Designing a minibinder against ribosomal RNA methyltransferase D

A phenylalanine on a beta strand, with a leucine and a tyrosine nearby, marks this site on ribosomal RNA small subunit methyltransferase D from Gammaproteobacteria. The binder is a helical protein of 63 residues. All structures and binding outcomes here are computed predictions, with no measurements behind them.

Target sequence: MLDLFAGSGGLGFEAASRQAEHVTMIELNDKAYKQIVSNIALVKADNIKAHHGDALSFLSQAGQPQDLVFIDPPFRKGLLPDVIERLESNGWLADNALIYIETEKELQLDAIPEHWDLLKEKTAGQVSYRLFERESQ

Starting binder: NSKEEIIIRALRIALYSPANKEKLEEALKDLKKVLDKKEYKEFKELFYKIFNKKKKVQERRKQ

A model of the two together, with the target as the first chain:
């Protein structure tokens, strides 16, 4: 499982603390990253790996297929088309992967591949969220 | 904002959590407090779909 814009990872730690699954958390902000590392040590989470860095730079390397990807980028930065492209082109997505995306409500999200099936889409206040299932081609 | 925050939080927990029926039901209980009957049914169906998918992934990894 891959969380590309993890923040402090707090909610993910509460939910993931008993997971058998491996989680990679990507965070650019130094304070938030240090909080992730501190929480990993505090709860001895062997299944969580933190990466301090830019999500697009991280995705540029050869990927390992993920069954679940979280994408909650900073709003109004235009990052999503490049994130989606690199997820597909660099091998970050397994067949039938779930992709969860949060955006500002105003965003026109035009870069979605045709083989991503929309399971849920809703606007809640200032945030729109979408859940996709990636189909095998 | 309580309604929107509750919805997003519950969905994120359902996605992050392992296939655990107790955690799924806790998330649904929180949603039931803020959703009408139709919307709650839609989220319940989605959450069970997520649960079953994660259960299949977990079973493959044990083999």
């Amino acid at each position: 499982m891959l969380d590309l814009f993890a923040g402090s990872g707090g909610l993910g730690f509460e939910a993931a603390s008993r997971q058998a699954e491996h989680v990679t958390m990507i965070e650019l902000n130094d304070k938030a990253y240090k909080q992730i590392v501190s929480n990993i040590a505090l709860v001895k989470a062997d299944n969580i790996k933190a990466h301090h860095g830019d999500a697009l730079s991280f995705l540029s390397q050869a990927g390992q297929p993920q069954d679940l990807v979280f994408i909650d980028p900073p709003f109004r930065k235009g990052l999503l088309p490049d994130v989606i492209e690199r997820l597909e082109s660099n091998g970050w997505l397994a067949d039938n992967a779930l992709i969860y995306i949060e955006t500002e409500k105003e965003l026109q999200l035009d870069a979605i591949p045709e083989h991503w099936d929309l399971l849920k889409e809703k606007t809640a206040g200032q945030v729109s969220y979408r859940l996709f299932e990636r189909e095998s081609q | 904002n309580s309604k929107e925050e509750i919805i997003i939080r519950a969905l994120r927990i359902a996605l992050y959590s392992p296939a655990n029926k107790e955690k799924l039901e806790e998330a649904l209980k929180d949603l039931k407090k803020v959703l009408d009957k139709k919307e709650y049914k839609e989220f319940k169906e989605l959450f069970y779909k997520i649960f079953n998918k994660k259960k299949k992934v977990q079973e493959r990894r044990k083999q």

The binder's first helix lies across the target's Phe70, Leu68 and Tyr100, while its third runs past the target's Leu119, Lys120, Lys122 and Glu133. Every mutation is in the binder, and each design is compared with the baseline, the best design up to that point.

It would seem that Leu15 to Gln with Glu39 to Asp leaves predicted affinity far lower, and the complex cannot be modelled reliably. Leu15 sits against the target's Leu68, Phe70, Tyr100 and Leu131, an awkward place for a polar amide. Glu39 pairs with the target's Lys122, which a shorter acid may struggle to reach. Either mutation could be responsible.

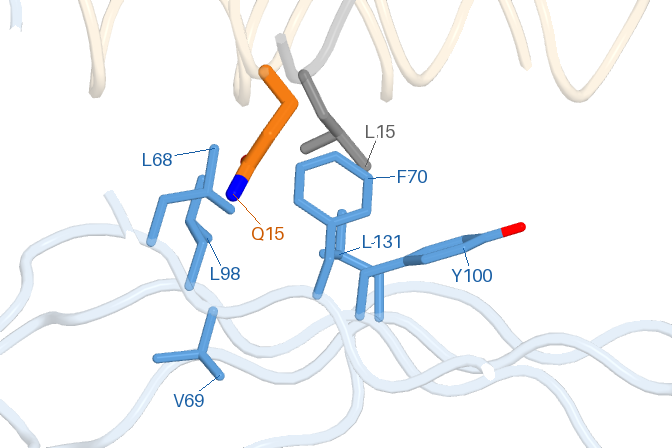
Leu15 to Gln, overlaid on the earlier pose near target Leu68, Phe70, Tyr100 and Leu131, with the old side chain gray, the new one orange and the target's residues blue. Only one of the repeated predictions is pictured each time, with dashes for its possible hydrogen bonds; the text follows the consensus of the predictions, so the two can differ.

The predicted affinity conferred by Ile13 to Val about equals that of the baseline, which stays. Ile13 rests against the target's Leu11, and valine, one carbon smaller, only grazes it. That contact probably contributes little.

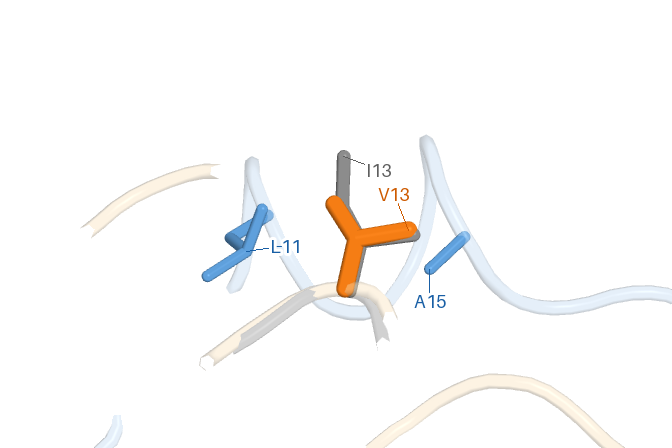
Ile13 to Val beside target Leu11 and Ala15.

For Phe43 to Ile with Leu46 to His, the computed verdict is strongly unfavorable, with no dependable placement of the binder. In the third helix, Phe43 leans on the target's Lys120, and Leu46 on its Leu119, Lys120 and Leu131. Shrinking one and making the other polar may spoil this greasy contact, though their effects cannot be separated.

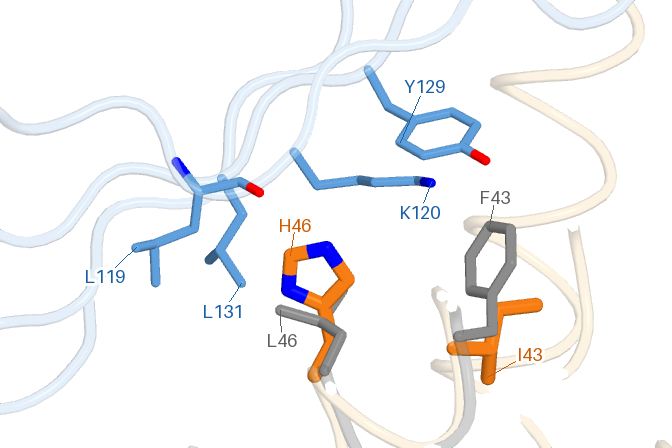
Phe43 to Ile and Leu46 to His, overlaid on the earlier pose near target Leu119, Lys120 and Leu131.

Here Glu4 to Asp raises predicted binding and becomes the baseline. Both acids touch the target's Ala124, and the binder's Arg61 actually loses its salt bridge to the target's Asp67, so the contacts do not explain the gain.

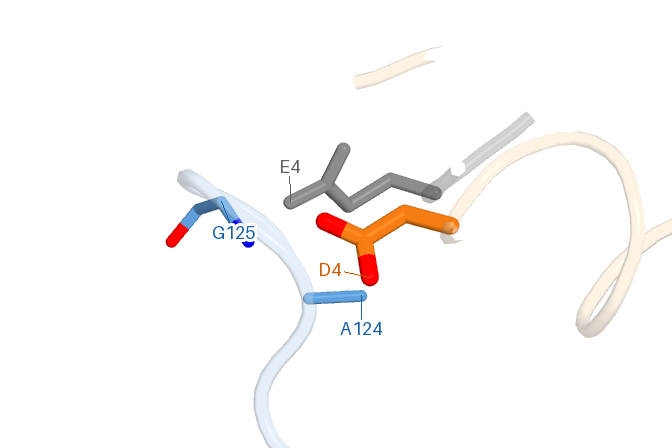
Glu4 to Asp beside target Ala124 and Gly125.

With Tyr16 to Arg, modelled binding worsens sharply. Both side chains lie against the target's Met1, Gly12 and Phe70. Arginine turns the hydrogen bond to the target's Asp3 into a salt bridge, but a backbone bond to its Gln19 disappears. Elsewhere the binder's Arg12 and Leu46 lose some packing while Ile7 and Ile8 gain some. Perhaps the bulky guanidinium fits this recess poorly despite its matching charge.

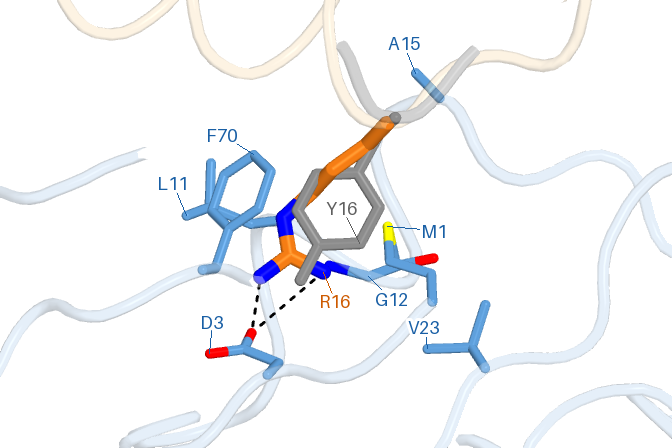
Tyr16 to Arg among target Met1, Asp3, Gly12 and Phe70.

Asp4 to Glu with Arg60 to Lys seems to hurt binding in the prediction. Residue 4 still meets the target's Ala124, but Lys60 fails to keep Arg60's salt bridge to its Asp67, and the binder's Tyr16 loses the backbone bond to target Gln19. Undoing the earlier gain at position 4 may account for part of the drop.

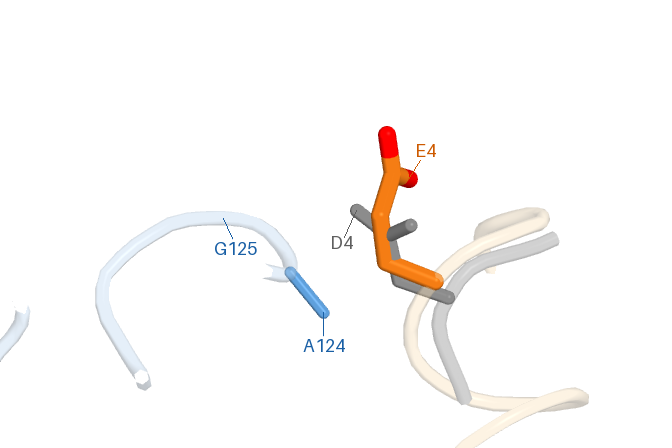
Asp4 to Glu beside target Ala124 and Gly125.

Asp4 to Gln appears to leave predicted affinity much lower, and the binder's position becomes uncertain. A simple contact with the target's Ala124 hardly explains this. An acid near the start of a helix often stabilizes it, which could be why both Asp and Glu fare better than the neutral amide.

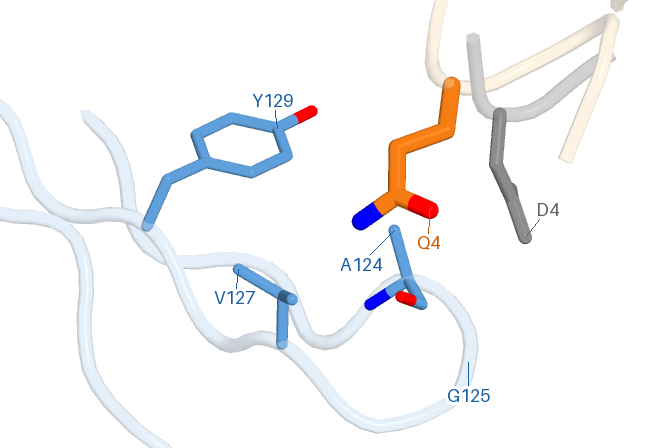
Asp4 to Gln, overlaid on the earlier pose near target Ala124, Val127 and Tyr129.

The expected affinity with Asp4 to Tyr and Leu15 to Met trails the baseline's by a long way, and no trustworthy complex emerges. The acid beside the target's Ala124 is gone again, and a flexible chain replaces the branched leucine against its Leu68 and Phe70. Given the glutamine result, position 4 might suffice, so methionine cannot be judged separately.

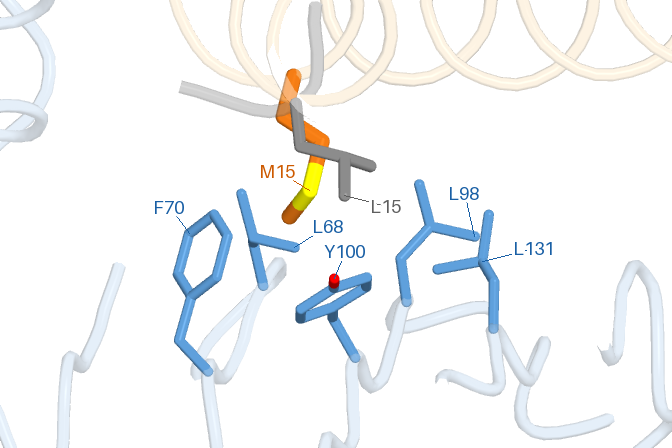
Leu15 to Met, overlaid on the earlier pose near target Leu68, Phe70, Tyr100 and Leu131.

Looking at Arg9 to His with Phe43 to Tyr, the predicted verdict is neutral, and neither is kept. Histidine takes over the contact with the target's Leu11, and tyrosine lies against its Lys120 as phenylalanine does. The retained ring presumably does the same job with a hydroxyl added.

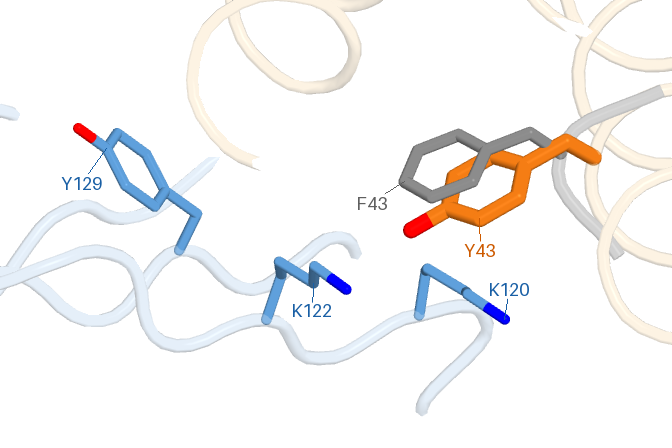
Phe43 to Tyr beside target Lys120, Lys122 and Tyr129.

Ile8 to Arg raises computed binding and joins Asp4 in the baseline. Isoleucine simply rests on the target's Tyr129, whereas arginine keeps that contact and forms a salt bridge with its Glu102. The binder's Phe43 also picks up target Lys122. The likely benefit is a chain that can lie along a ring and still bring a charge to the acid.

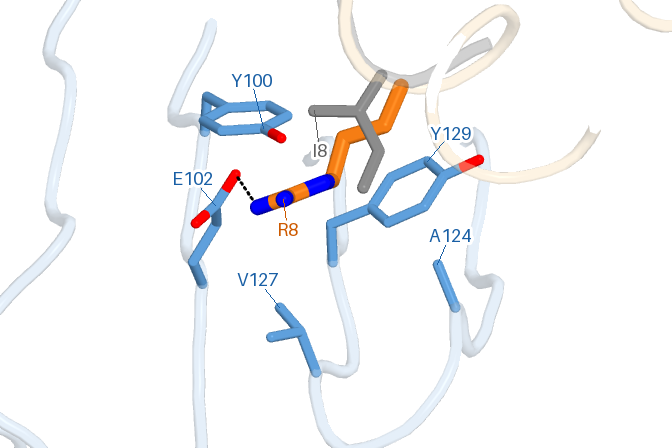
Ile8 to Arg among target Tyr100, Glu102 and Tyr129.

When the binder's Leu11 goes to Phe, predicted binding worsens. Leucine contacts the target's Tyr129, and the ring extends this to its Tyr100 and Leu131. The binder's Ile50 settles against target Leu98, but its Lys54 loses the salt bridge to target Glu21. The extra bulk may shift the binder, costing more than the new packing returns.

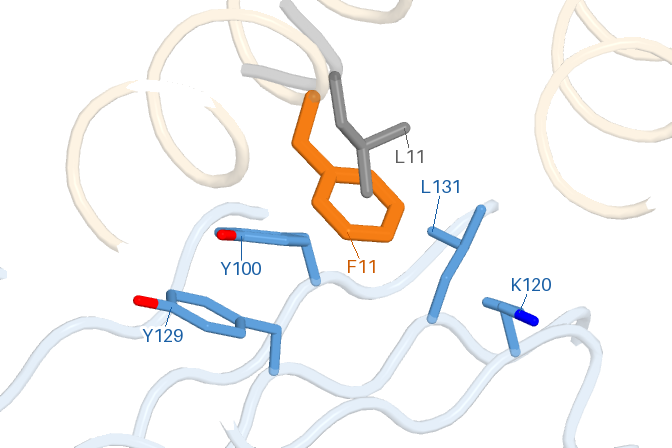
Binder Leu11 to Phe among target Tyr100, Tyr129 and Leu131.

Pro18 to Gln seems to hurt modelled binding. In the loop after the first helix, proline sits against the target's Gln19, while glutamine only brushes its Leu68 and Leu98. The target's Asp3 loses its hydrogen bond to the binder's Tyr16 and pairs with the binder's Arg12 instead, which moves from target Tyr100 to Phe70. Proline's rigidity probably helps keep the helix in register.

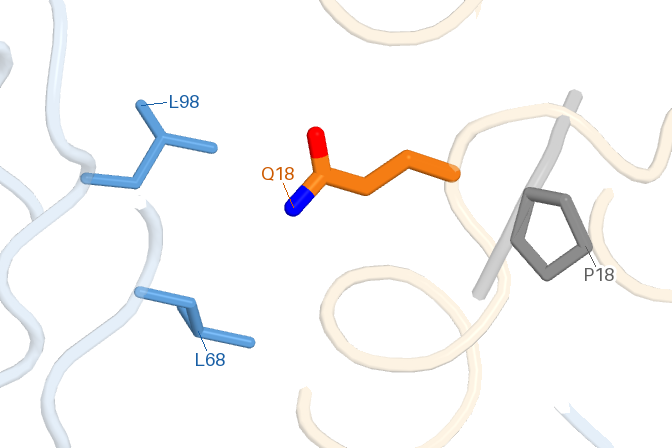
Pro18 to Gln near target Leu68 and Leu98, with the old binder overlaid on the new pose.

It would seem that Lys53 to Arg leaves predicted affinity far lower. Lysine hydrogen bonds to the backbone of the target's Asn96, lies against its Leu98 and pairs with its Glu133, and arginine holds only Glu133. The binder's Lys49 and Lys54 also lose their salt bridges to target Glu133 and Glu21. The shape of this side chain apparently matters along with its charge.

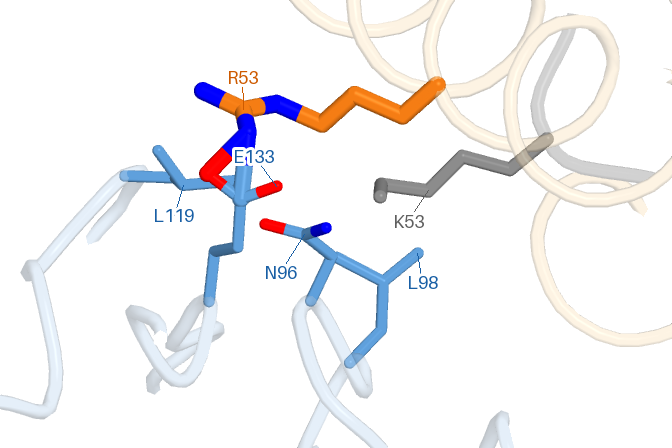
Lys53 to Arg among target Asn96, Leu98 and Glu133.

The computed affinity conferred by Leu15 to Glu falls far below the baseline's, with no convincing bound arrangement. Here position 15 changes alone. Burying a carboxylate against the target's Leu68, Phe70, Tyr100 and Leu131 should be costly, since it must shed water without finding an opposite charge.

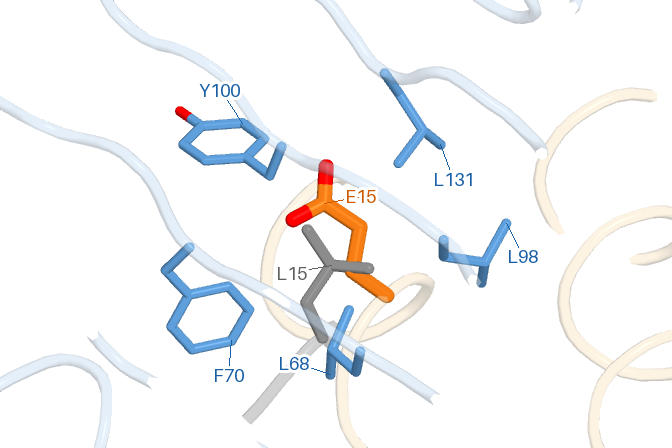
Leu15 to Glu, overlaid on the earlier pose near target Leu68, Phe70, Tyr100 and Leu131.

For Arg12 to Phe, the predicted verdict is strongly unfavorable. Arginine bridges to the target's Asp72 and Glu102 while touching its Tyr100. The ring nestles against target Leu11, Phe70 and Tyr100 but cannot pair with either acid, and the binder's Leu15, Tyr16 and Lys54 also lose contacts. This spot seems to need a positive charge.

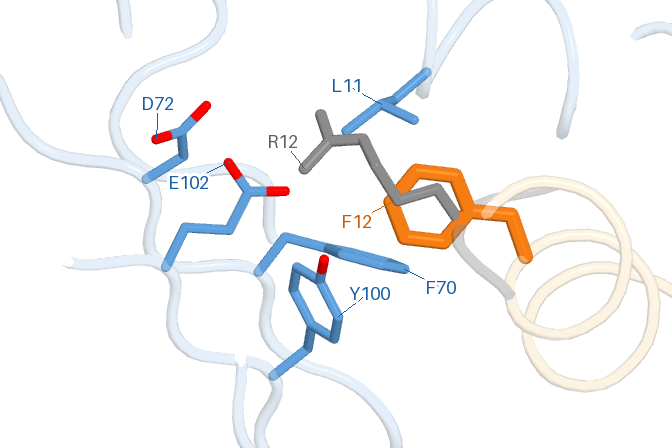
Arg12 to Phe among target Leu11, Phe70, Asp72, Tyr100 and Glu102.

Here Ile7 to Gly keeps predicted binding steady and is not carried forward. In this baseline, isoleucine only skims the target's Lys122 and Tyr129, and glycine stays marginally near Tyr129. With only minor rearrangements elsewhere, the side chain looks dispensable.

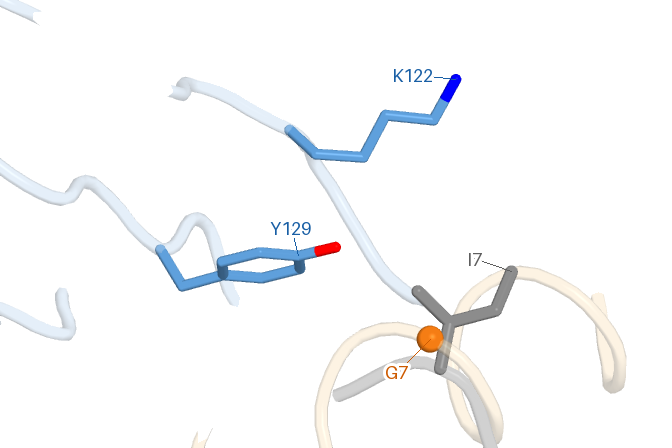
Ile7 to Gly near target Lys122 and Tyr129.

With Arg12 to Phe and Ile50 to Met, modelled binding worsens greatly, and the docking is unreliable. The charge facing the target's Asp72 and Glu102 is removed, while Ile50 has only glancing contact with its Leu98 and Leu131 to begin with. Phe12 is already damaging alone, so we learn only that methionine does not rescue it.

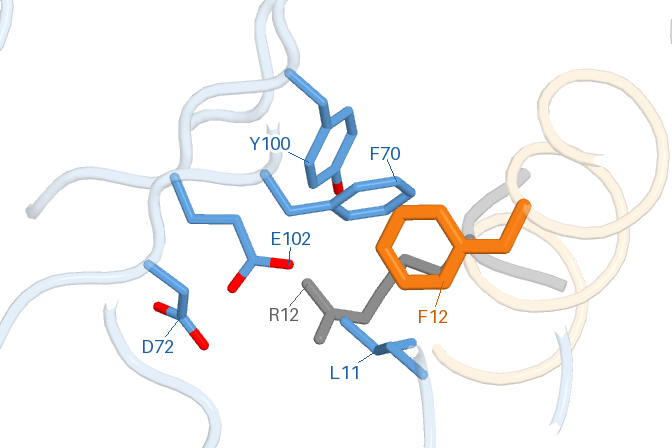
Arg12 to Phe among target Phe70, Asp72, Tyr100 and Glu102.

Phe43 to Arg with Ile50 to Phe is predicted to hurt binding badly, leaving the complex ill defined. Arginine would put a positive charge where the ring lies against the target's Lys120 and Lys122, and Phe50 might crowd its Leu98 and Leu131. Repulsion, crowding or both could be at work.

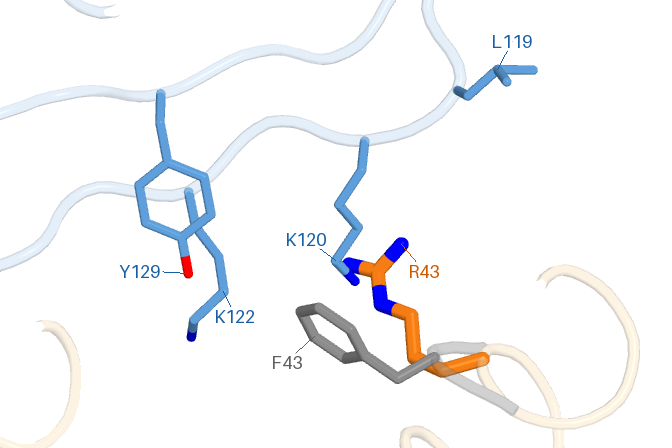
Phe43 to Arg, overlaid on the earlier pose near target Lys120, Lys122 and Tyr129.

Arg12 to Lys with Tyr16 to Lys appears to leave predicted affinity higher, and both enter the baseline. Lys12 gives up the target's Asp72 but keeps its Glu102 and Tyr100 and adds its Leu11. Lys16 lets go of target Asp3, lies along Met1, Gly12 and Phe70, and hydrogen bonds to the backbone of target Leu11, while its own backbone bonds to target Ala16 and Gln19. The binder's Lys54 switches from target Glu21 to Gln19. Since arginine fares badly at position 16, lysine's slimmer tip may matter more than its charge, but neither mutation can be credited alone.

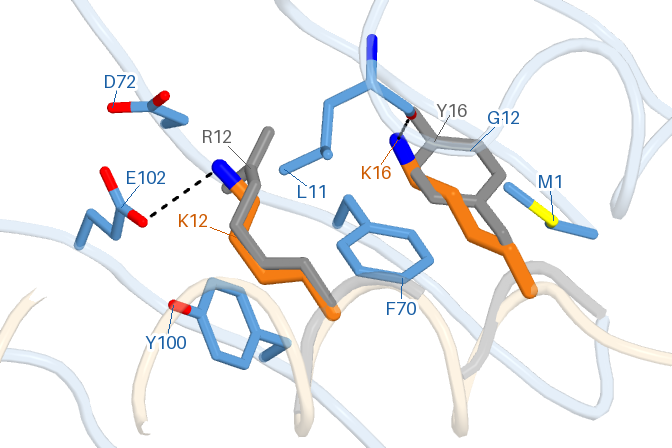
Arg12 to Lys and Tyr16 to Lys among target Met1, Leu11, Phe70, Tyr100 and Glu102.

That design is the best overall, combining Glu4 to Asp, Ile8 to Arg, Arg12 to Lys and Tyr16 to Lys. Its interface is confidently modelled, and it is predicted to bind far better than the starting design.

Final binder: NSKDEIIRRALKIALKSPANKEKLEEALKDLKKVLDKKEYKEFKELFYKIFNKKKKVQERRKQ

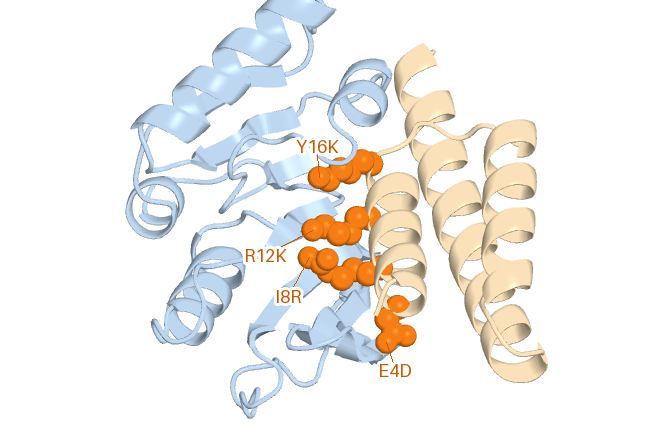
The whole final complex, with the target pale blue, the binder pale orange and side chains that differ from the start as orange spheres.

Against this target, the predictions favor a hydrophobic center with carefully placed charges around it. In the binder's first helix, that means leucine at 15 against the target's Phe70 patch, leucine over phenylalanine at 11, and positive side chains at 8 and 12 facing the target's Glu102. Lysine at 16 does well in company with Lys12. Aspartate is preferred at 4, for reasons the contacts leave open, and proline in the loop at 18.

In the third helix, the predictions favor lysine at 53, reaching the target's Asn96 backbone and Glu133. They also support keeping an aromatic ring at 43 and leucine at 46, though these are only varied in paired mutations. The binder's Glu39 and Glu42 complement the target's Lys122 and Lys120, while positions 7 and 13 tolerate smaller residues. The changes to avoid are a charge buried at 15, loss of the acid at 4 or the positive charge at 12, and arginine at 16 or 53.